# Mutational analysis of an antibody Fv modelled against a GTA-gp10 family protein

A tryptophan sat on a helix at one side of the modelled site, beside a lysine- and histidine-bearing loop that ran into an acidic helix. The target was a GTA-gp10 family protein from Pelagibacterium, possibly a single domain of it. All structures and effects described here were computed, and none was measured.

Target sequence: MAIPTKGEHTVTVGAGEFTLAFTLGACAAIEGQFEGRGLQSILADVQGDDPKVTTLLVIIWAGLKKHHSLTLDEVGDLVTMEEAPLWGEAIAKGLASGSSEARGEANPRKAAKAR

Starting Fv: VH: EVQLVESGGGLIQPGGSLRLSCVVSGFTVRRYIMSWIRQAPGKGLEWVSVILPNGKTRYADSVKGRFTISRDSSQNTLYLQMNSLRAEDTAVYYCARPSGQEAAWGQGTLVTVSS VL: DIQMTQSPSPLSASVGDRVTITCQASQDIYGNVNWYQQKPGKAPKLLIHDATSLQAGVPSRFSGSGSGTDFTFTISSLQPEDIATYYCQQDLLSPVTFGGGTKVEIK

Computed backbone of the complex, before any changes:
Amino acid sequence: MAIPTKGEHTVTVGAGEFTLAFTLGACAAIEGQFEGRGLQSILADVQGDDPKVTTLLVIIWAGLKKHHSLTLDEVGDLVTMEEAPLWGEAIAKGLASGSSEARGEANPRKAAKAR
Amino acid sequence: EVQLVESGGGLIQPGGSLRLSCVVSGFTVRRYIMSWIRQAPGKGLEWVSVILPNGKTRYADSVKGRFTISRDSSQNTLYLQMNSLRAEDTAVYYCARPSGQEAAWGQGTLVTVSS
Amino acid sequence: DIQMTQSPSPLSASVGDRVTITCQASQDIYGNVNWYQQKPGKAPKLLIHDATSLQAGVPSRFSGSGSGTDFTFTISSLQPEDIATYYCQQDLLSPVTFGGGTKVEIK
Repeated sequence: MAIPTKGEHTVTVGAGEFTLAFTLGACAAIEGQFEGRGLQSILADVQGDDPKVTTLLVIIWAGLKKHHSLTLDEVGDLVTMEEAPLWGEAIAKGLASGSSEARGEANPRKAAKAR
Repeated sequence: EVQLVESGGGLIQPGGSLRLSCVVSGFTVRRYIMSWIRQAPGKGLEWVSVILPNGKTRYADSVKGRFTISRDSSQNTLYLQMNSLRAEDTAVYYCARPSGQEAAWGQGTLVTVSS
Repeated sequence: DIQMTQSPSPLSASVGDRVTITCQASQDIYGNVNWYQQKPGKAPKLLIHDATSLQAGVPSRFSGSGSGTDFTFTISSLQPEDIATYYCQQDLLSPVTFGGGTKVEIK
């Protein structure tokens, strides 16, 4: 059993074990994929009963970058429509943890460059 | 301790087949993204294939239709079945967990395809 | 496919020199570049992921910078044990692709 690191959330989806980390860098990477939009506006696309799939995949991809080396299109292969609600729940838990860590991020240069 | 140990390389004639094995300790192969990467003698690195925890796979165009990545959870082993081998497949083959901070590579096994 | 063009290759320097290796992507990869060190007869070792993040145990003389299409790997003071070939690699899109490598030698 992995011990949760501050600002991280480990989830098991299917057979896979994944650790989501929503650092300032991850959040900047999400924003970089959606020019002109802030994180809260982007997250609104994946909340509720009809989440926007492409936005969900970008958020998962960004959350996995610290611990898992997946391309965007590999994340697309990983996530099924049936599993999307499980990923949505994991993202929400990871973001709640990550809000506290993002205020104390150790490397702000990486967050700026993730654009 | 994480270890990945490749085996099954050797000398084979063009058109032949080989199966490479990568025995893993320190983590469960099925839970992680696993890849094969190769390096022709004196040349750079080339990604070959990936298998995701859900069993989906991707292949480089140069090997598609000829190579098959698979795994055996009971033996904690990753495989690369290589069919219809060509001279240009000559390389050291590495298995890898390509995760960011948890990245791990084996030491490689040499495949030589020559008349 | 995203091509990674790496320079210089090869590179000779003296112990104590600052070494700079550059890598250019054929399209915007934001910060999705990794840097590997490979010593003769050994597997590649990941030194830096996501352009700037040092792996655990990697000496602080190694650093990475850049964004977009242009990335730089720096050894601030070259040591004899740093003789190796260095590769950049993008992991934004499949297939993952590597630069051609930079062999670093001591003068």

Heavy- and light-chain residues carry the prefixes H: and L:, and target residues carry none. Numbering is sequential along each chain and follows no antibody scheme. Each round was built on, and compared with, the current lead, which was initially the starting Fv.

## CDR-H1 and CDR-L3 at the margins of the site

Round 1 introduced H:Y32->R in CDR-H1, where the tyrosine had only grazed E17. The mutation was predicted to neither help nor hurt binding, and the lead was unchanged. The arginine brushed H67 and formed no salt bridge, so its charge apparently went unused.

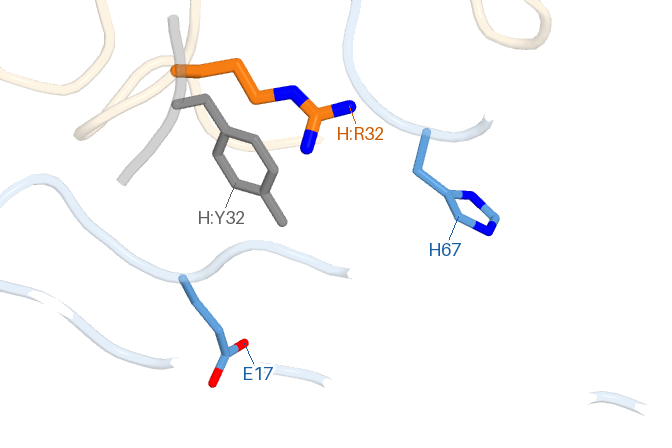
H:Y32->R near E17 and H67, with the old side chain in gray, the new one in orange and target residues in blue. The close-ups each come from a single predicted structure, whose polar contacts are dashed; only those that persist from model to model count as bonds in the text.

In round 2, L:L93->M replaced a CDR-L3 leucine lying loosely against T71, L72 and D73. Predicted binding was about equivalent to that of the current lead, which was retained. Methionine packed against L72 and D73, but exchanging one nonpolar side chain for another evidently added little.

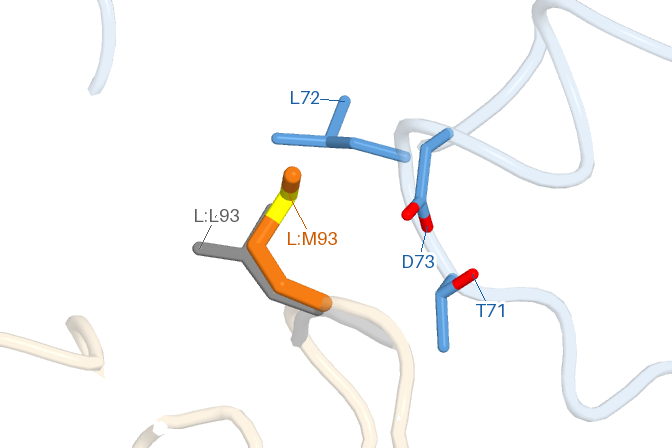
L:L93->M beside T71, L72 and D73.

## The acidic helix, the K66–T71 loop and the periphery

Round 3 made H:L52->R in CDR-H2, where leucine had rested on D77 and L78. Following this mutation, the complex showed severely impaired predicted binding, and the variant was dropped. It could not be placed on the target with confidence. Despite the nearby acids, a long, charged side chain probably fitted poorly where leucine had covered L78.

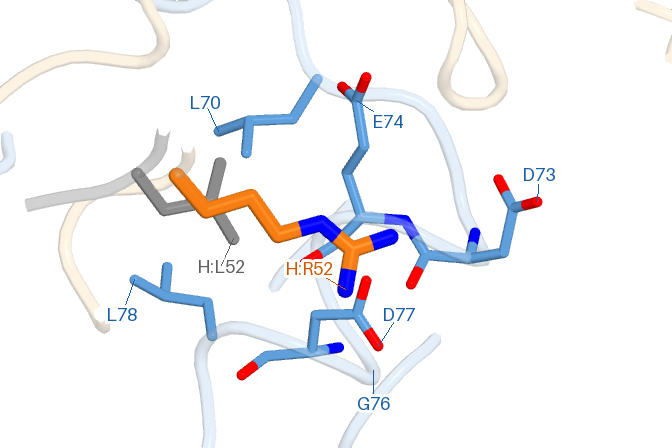
H:L52->R laid onto the earlier design's pose, near L70, D73, E74, D77 and L78.

Round 4 tested H:Q101->S in CDR-H3, where glutamine had packed on K66 and shared a backbone hydrogen bond with it. The variant was expected to bind about as tightly as the current lead and was not adopted. Serine lost the packing but kept the bond, suggesting that the main chain mattered more here than the side chain.

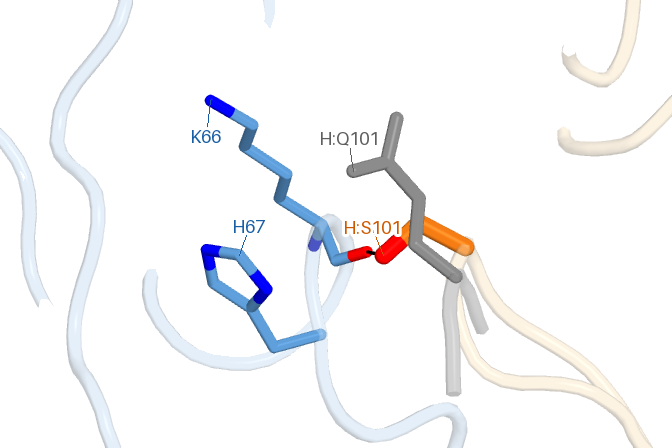
H:Q101->S beside K66 and H67.

Round 5 examined L:T52->S in CDR-L2, at a threonine in marginal contact with K113. Predicted affinity was essentially flat, and the lead stood. Serine made no persistent target contact, consistent with a position outside the working interface.

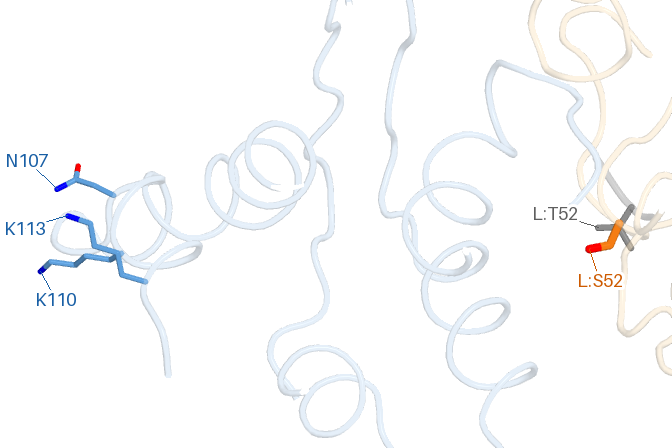
L:T52->S with N107, K110 and K113.

In round 6, H:L52->Q replaced the leucine that lay on D77 and L78. The mutation was predicted to weaken binding and was discarded. Glutamine only skimmed L70, E74 and L78, and H:N54 lost its hydrogen bond to the L78 backbone. Together with the arginine result, this suggested a preference for a compact, nonpolar side chain.

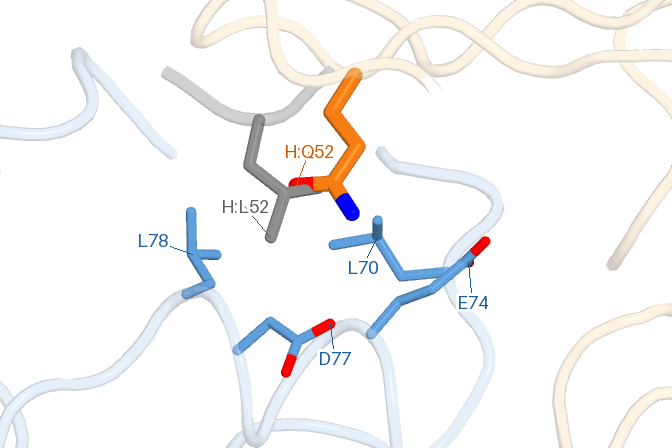
H:L52->Q among L70, E74, D77 and L78.

Round 7 combined H:N54->F with L:N34->S. H:N54, in CDR-H2, had packed on L78 and hydrogen-bonded to the backbone of D77 and L78, whereas L:N34, in CDR-L1, had barely reached S69. The pair greatly hurt predicted binding and was rejected. No reliable pose emerged. Phenylalanine cannot supply asparagine's side-chain hydrogen bonds, which offered a plausible explanation, although neither mutation was tested alone.

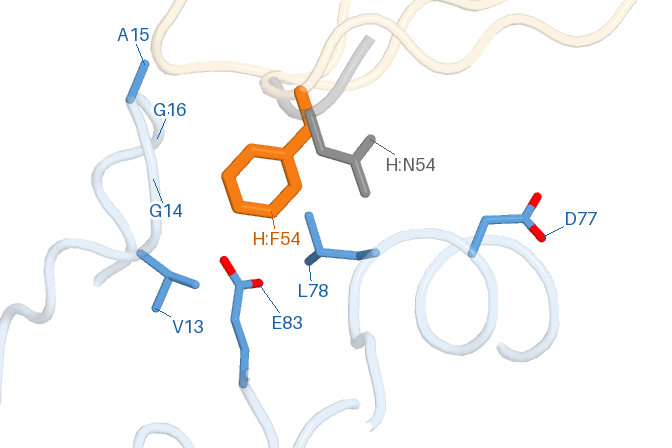
H:N54->F with the surrounding target residues, including A15, D77 and L78.

Round 8 introduced H:G100->S in CDR-H3, where glycine had lightly touched the stretch from K65 to S69. Against the current lead, predicted binding was comparable, and the mutation was set aside. Serine hydrogen-bonded to the backbone of K65 and K66 and, through its own backbone, to S69. L:D91 meanwhile lost its bond to S69, so gains and losses may have cancelled.

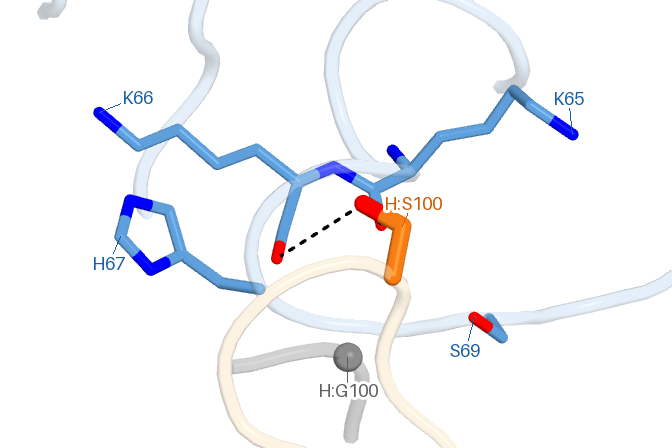
H:G100->S alongside K65, K66, H67 and S69.

Round 9 paired L:Y30->H with L:S94->Y. The CDR-L1 tyrosine had grazed G32 and Q33, while the CDR-L3 serine had hydrogen-bonded to T71, D73 and E74. Following these mutations, predicted binding was impaired, and neither was kept. The pose shifted, with histidine bonding to Q33 and the new tyrosine packing on D73 and E74 and bonding to D77. Losing serine's close polar contacts at the start of the helix may have been costly, but the two effects could not be separated.

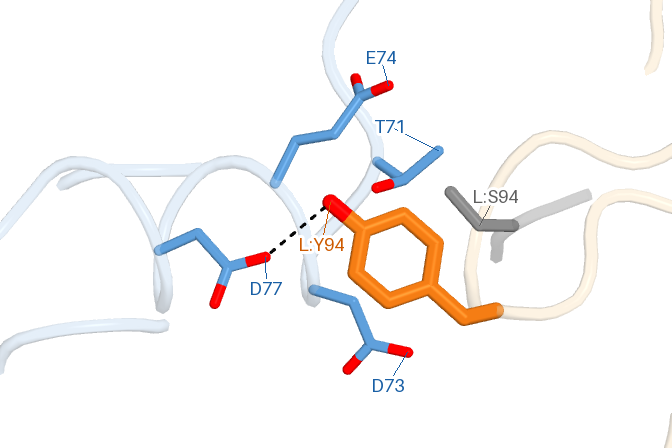
L:S94->Y against T71, D73, E74 and D77.

Round 10 tested H:G100->E at the glycine loosely apposed to K65–S69. This variant was expected to bind about as tightly as the current lead, which stayed in place. Glutamate formed a salt bridge with K65, but L:N32 lost its hydrogen bond to that lysine. As with serine, new contacts seemed to come at the expense of existing ones.

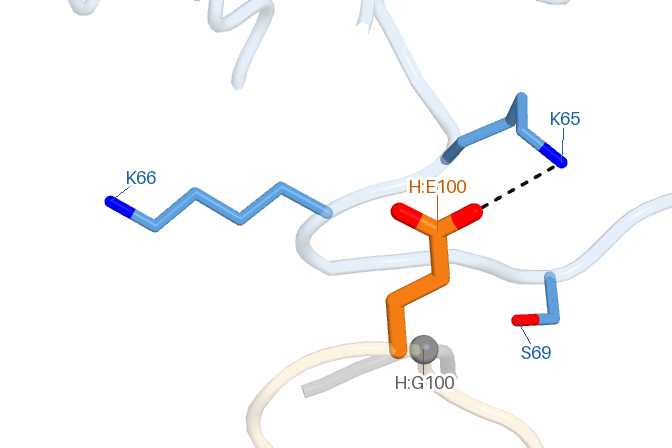
H:G100->E with K65, K66 and S69, the old binder laid onto the new pose.

## The heavy chain between the strand and the loop

Round 11 combined H:R31->K and H:I33->A in CDR-H1. Arginine had packed on E17 of the target strand and shared a backbone hydrogen bond with it, and isoleucine had packed on L70. Predicted affinity rose, and the double mutant became the current lead. Lysine formed a salt bridge with E17, while alanine sat lightly against S69, L70 and E74. Better charge pairing, relief of crowding or both may have contributed, as neither mutation was isolated.

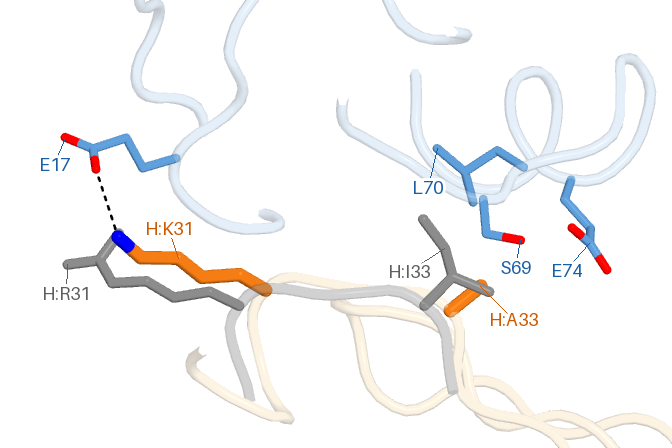
H:R31->K and H:I33->A with E17, S69, L70 and E74, the old binder laid onto the new pose.

In round 12, H:P53->W replaced a CDR-H2 proline seated on F18 and L78. The mutation was predicted to weaken binding and was not carried forward. Tryptophan kept those partners and also reached G16, H68 and L70, while H:N54 lost its packing on A15. The broader contact may not have repaid the added bulk or the loss of proline's rigidity.

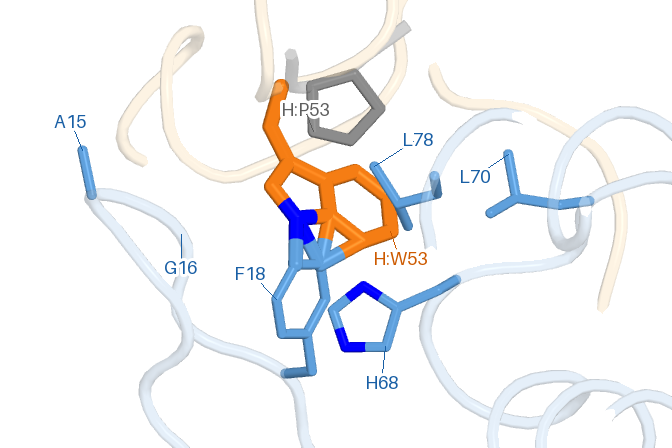
H:P53->W among G16, F18, H68, L70 and L78.

Round 13 evaluated H:R97->S in CDR-H3, where arginine had made only glancing contact with H67 and S69. The mutation neither helped nor hurt predicted binding and was left out. Serine hydrogen-bonded to S69, perhaps gaining little over a bond to water.

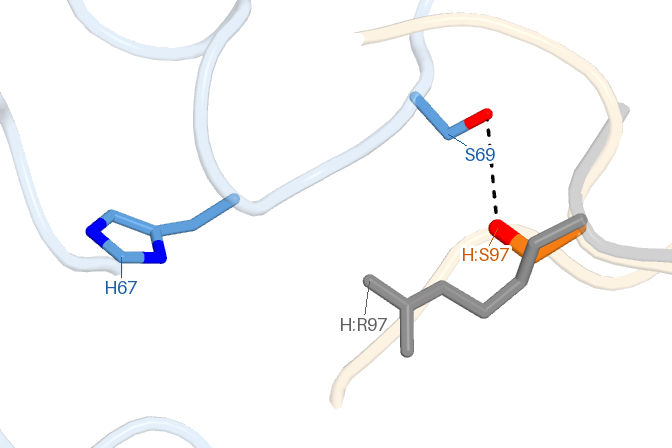
H:R97->S near H67 and S69.

## The flanking helices and the loop between them

Round 14 introduced L:L93->Y, at a leucine that now packed on D73. Predicted binding was on a par with the current lead, which was retained. Tyrosine only brushed T71, L72 and D73. Elsewhere, H:Y32 gained a bond to the H67 backbone and the H:K31 salt bridge with E17 was lost. As with methionine, the position appeared tolerant.

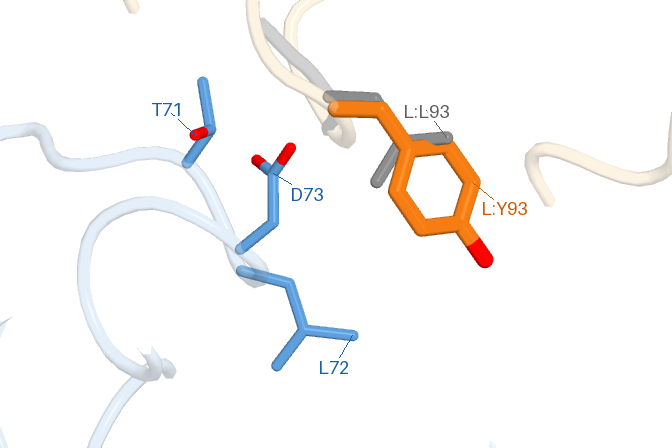
L:L93->Y beside T71, L72 and D73.

Round 15 made L:L92->E in CDR-L3, where leucine had packed on W61 and L72 and formed a backbone hydrogen bond with L72. The complex then showed impaired predicted binding, and the variant was dropped. Glutamate preserved the backbone bond and gained a hydrogen bond to Q33, but no longer packed on W61 or L72. A polar contact was apparently poor compensation for uncovering this hydrophobic patch.

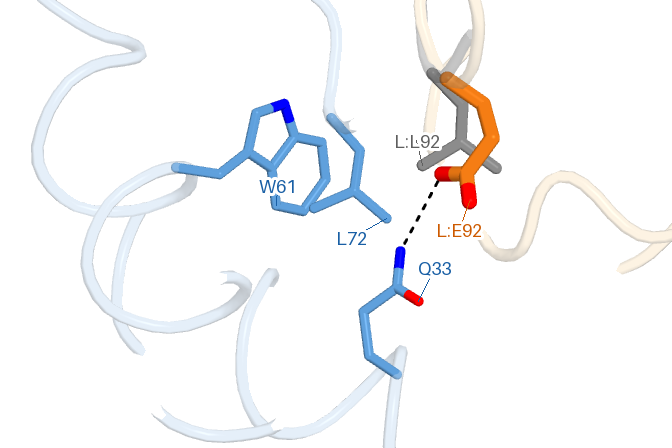
L:L92->E with Q33, W61 and L72.

Round 16 tested H:K56->L in CDR-H2, where lysine had lain against D77. The variant was expected to bind much as the current lead did and was not adopted. Leucine packed on D77 as well, implying that the positive charge had contributed little.

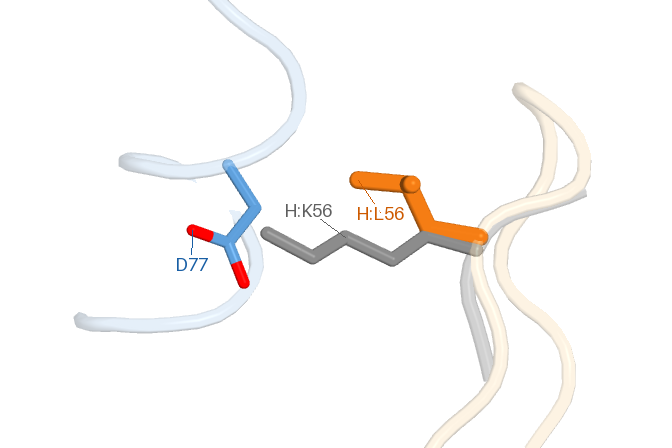
H:K56->L against D77.

Round 17 examined H:S99->V in CDR-H3, where serine had hydrogen-bonded to S69 through both side chain and backbone. Predicted affinity went up, and this variant became the current lead. Valine kept the backbone bond and packed on K65, S69 and L70. H:Y32 and H:A33 also gained hydrogen bonds to the backbone of H67 and H68, respectively, although H:E102 lost its bond to H67. The small branched side chain probably seated the heavy chain more snugly on the loop.

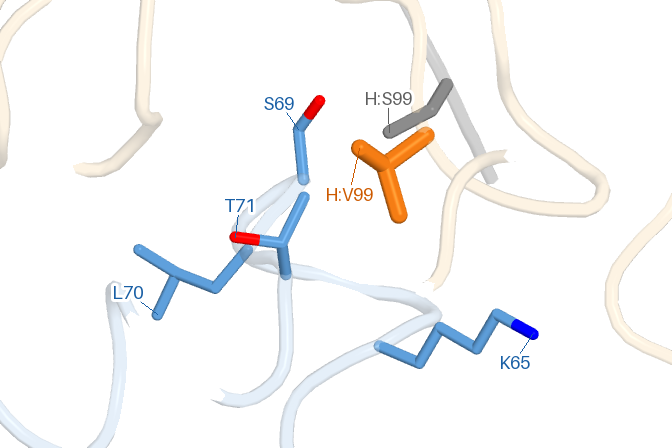
H:S99->V among K65, S69, L70 and T71.

In round 18, L:Y30->S replaced the CDR-L1 tyrosine, which by then packed on G32 and Q33. The mutation was predicted to strengthen binding and was carried forward. Serine retained only the contact with G32. The ring may have crowded this helix, but the contacts alone did not explain the gain.

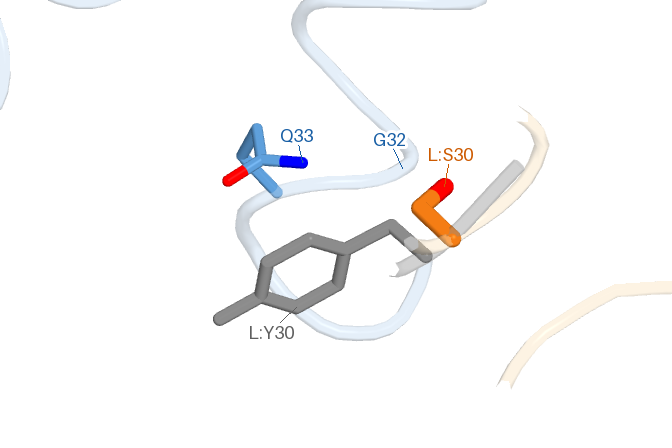
L:Y30->S beside G32 and Q33.

## The complete interface

The best design carried H:R31->K, H:I33->A, H:S99->V and L:Y30->S. It was predicted to bind far better than the starting Fv, and its interface was modelled with confidence.

Final Fv: VH: EVQLVESGGGLIQPGGSLRLSCVVSGFTVRKYAMSWIRQAPGKGLEWVSVILPNGKTRYADSVKGRFTISRDSSQNTLYLQMNSLRAEDTAVYYCARPVGQEAAWGQGTLVTVSS VL: DIQMTQSPSPLSASVGDRVTITCQASQDISGNVNWYQQKPGKAPKLLIHDATSLQAGVPSRFSGSGSGTDFTFTISSLQPEDIATYYCQQDLLSPVTFGGGTKVEIK

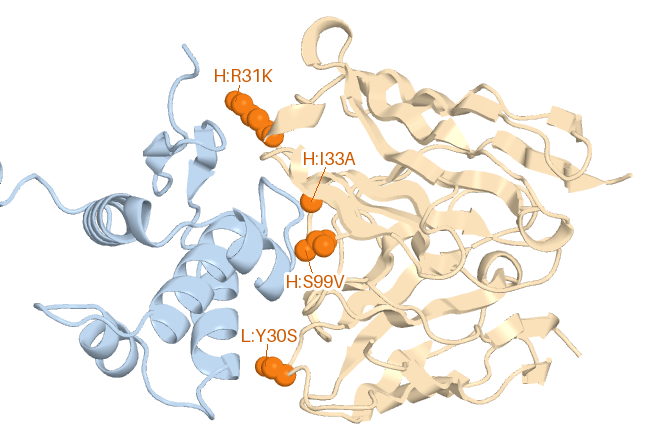
The whole final complex, with the target in pale blue, the binder in pale orange and side chains that differ from the start as orange spheres.

The predictions favored compact, nonpolar side chains at the core: L:L92 over W61 and L72, H:P53 over F18 and L78, H:L52 against the acidic helix, and H:V99 against K65, S69 and L70. Small residues suited L:S30 beside G32 and H:A33 beside L70, the latter assessed only together with H:K31.

Polar partners completed the modelled interface. H:K31 paired with E17, H:R58 with D73 and D77, and L:D50 and L:D91 with K65, although the last three binder positions were never varied. H:N54 bonded to the D77 backbone, and L:S94 to T71, D73 and E74. H:R97, H:G100, H:Q101, H:K56, L:T52 and L:L93 tolerated the substitutions tried, without clear benefit.

The predictions argued against polar or charged replacements for H:L52 and L:L92, against tryptophan in place of H:P53 and, less certainly, against aromatic rings in place of H:N54 or L:S94. Overall, they favored close fit and preserved hydrophobic packing over additional bulk or additional hydrogen bonds alone.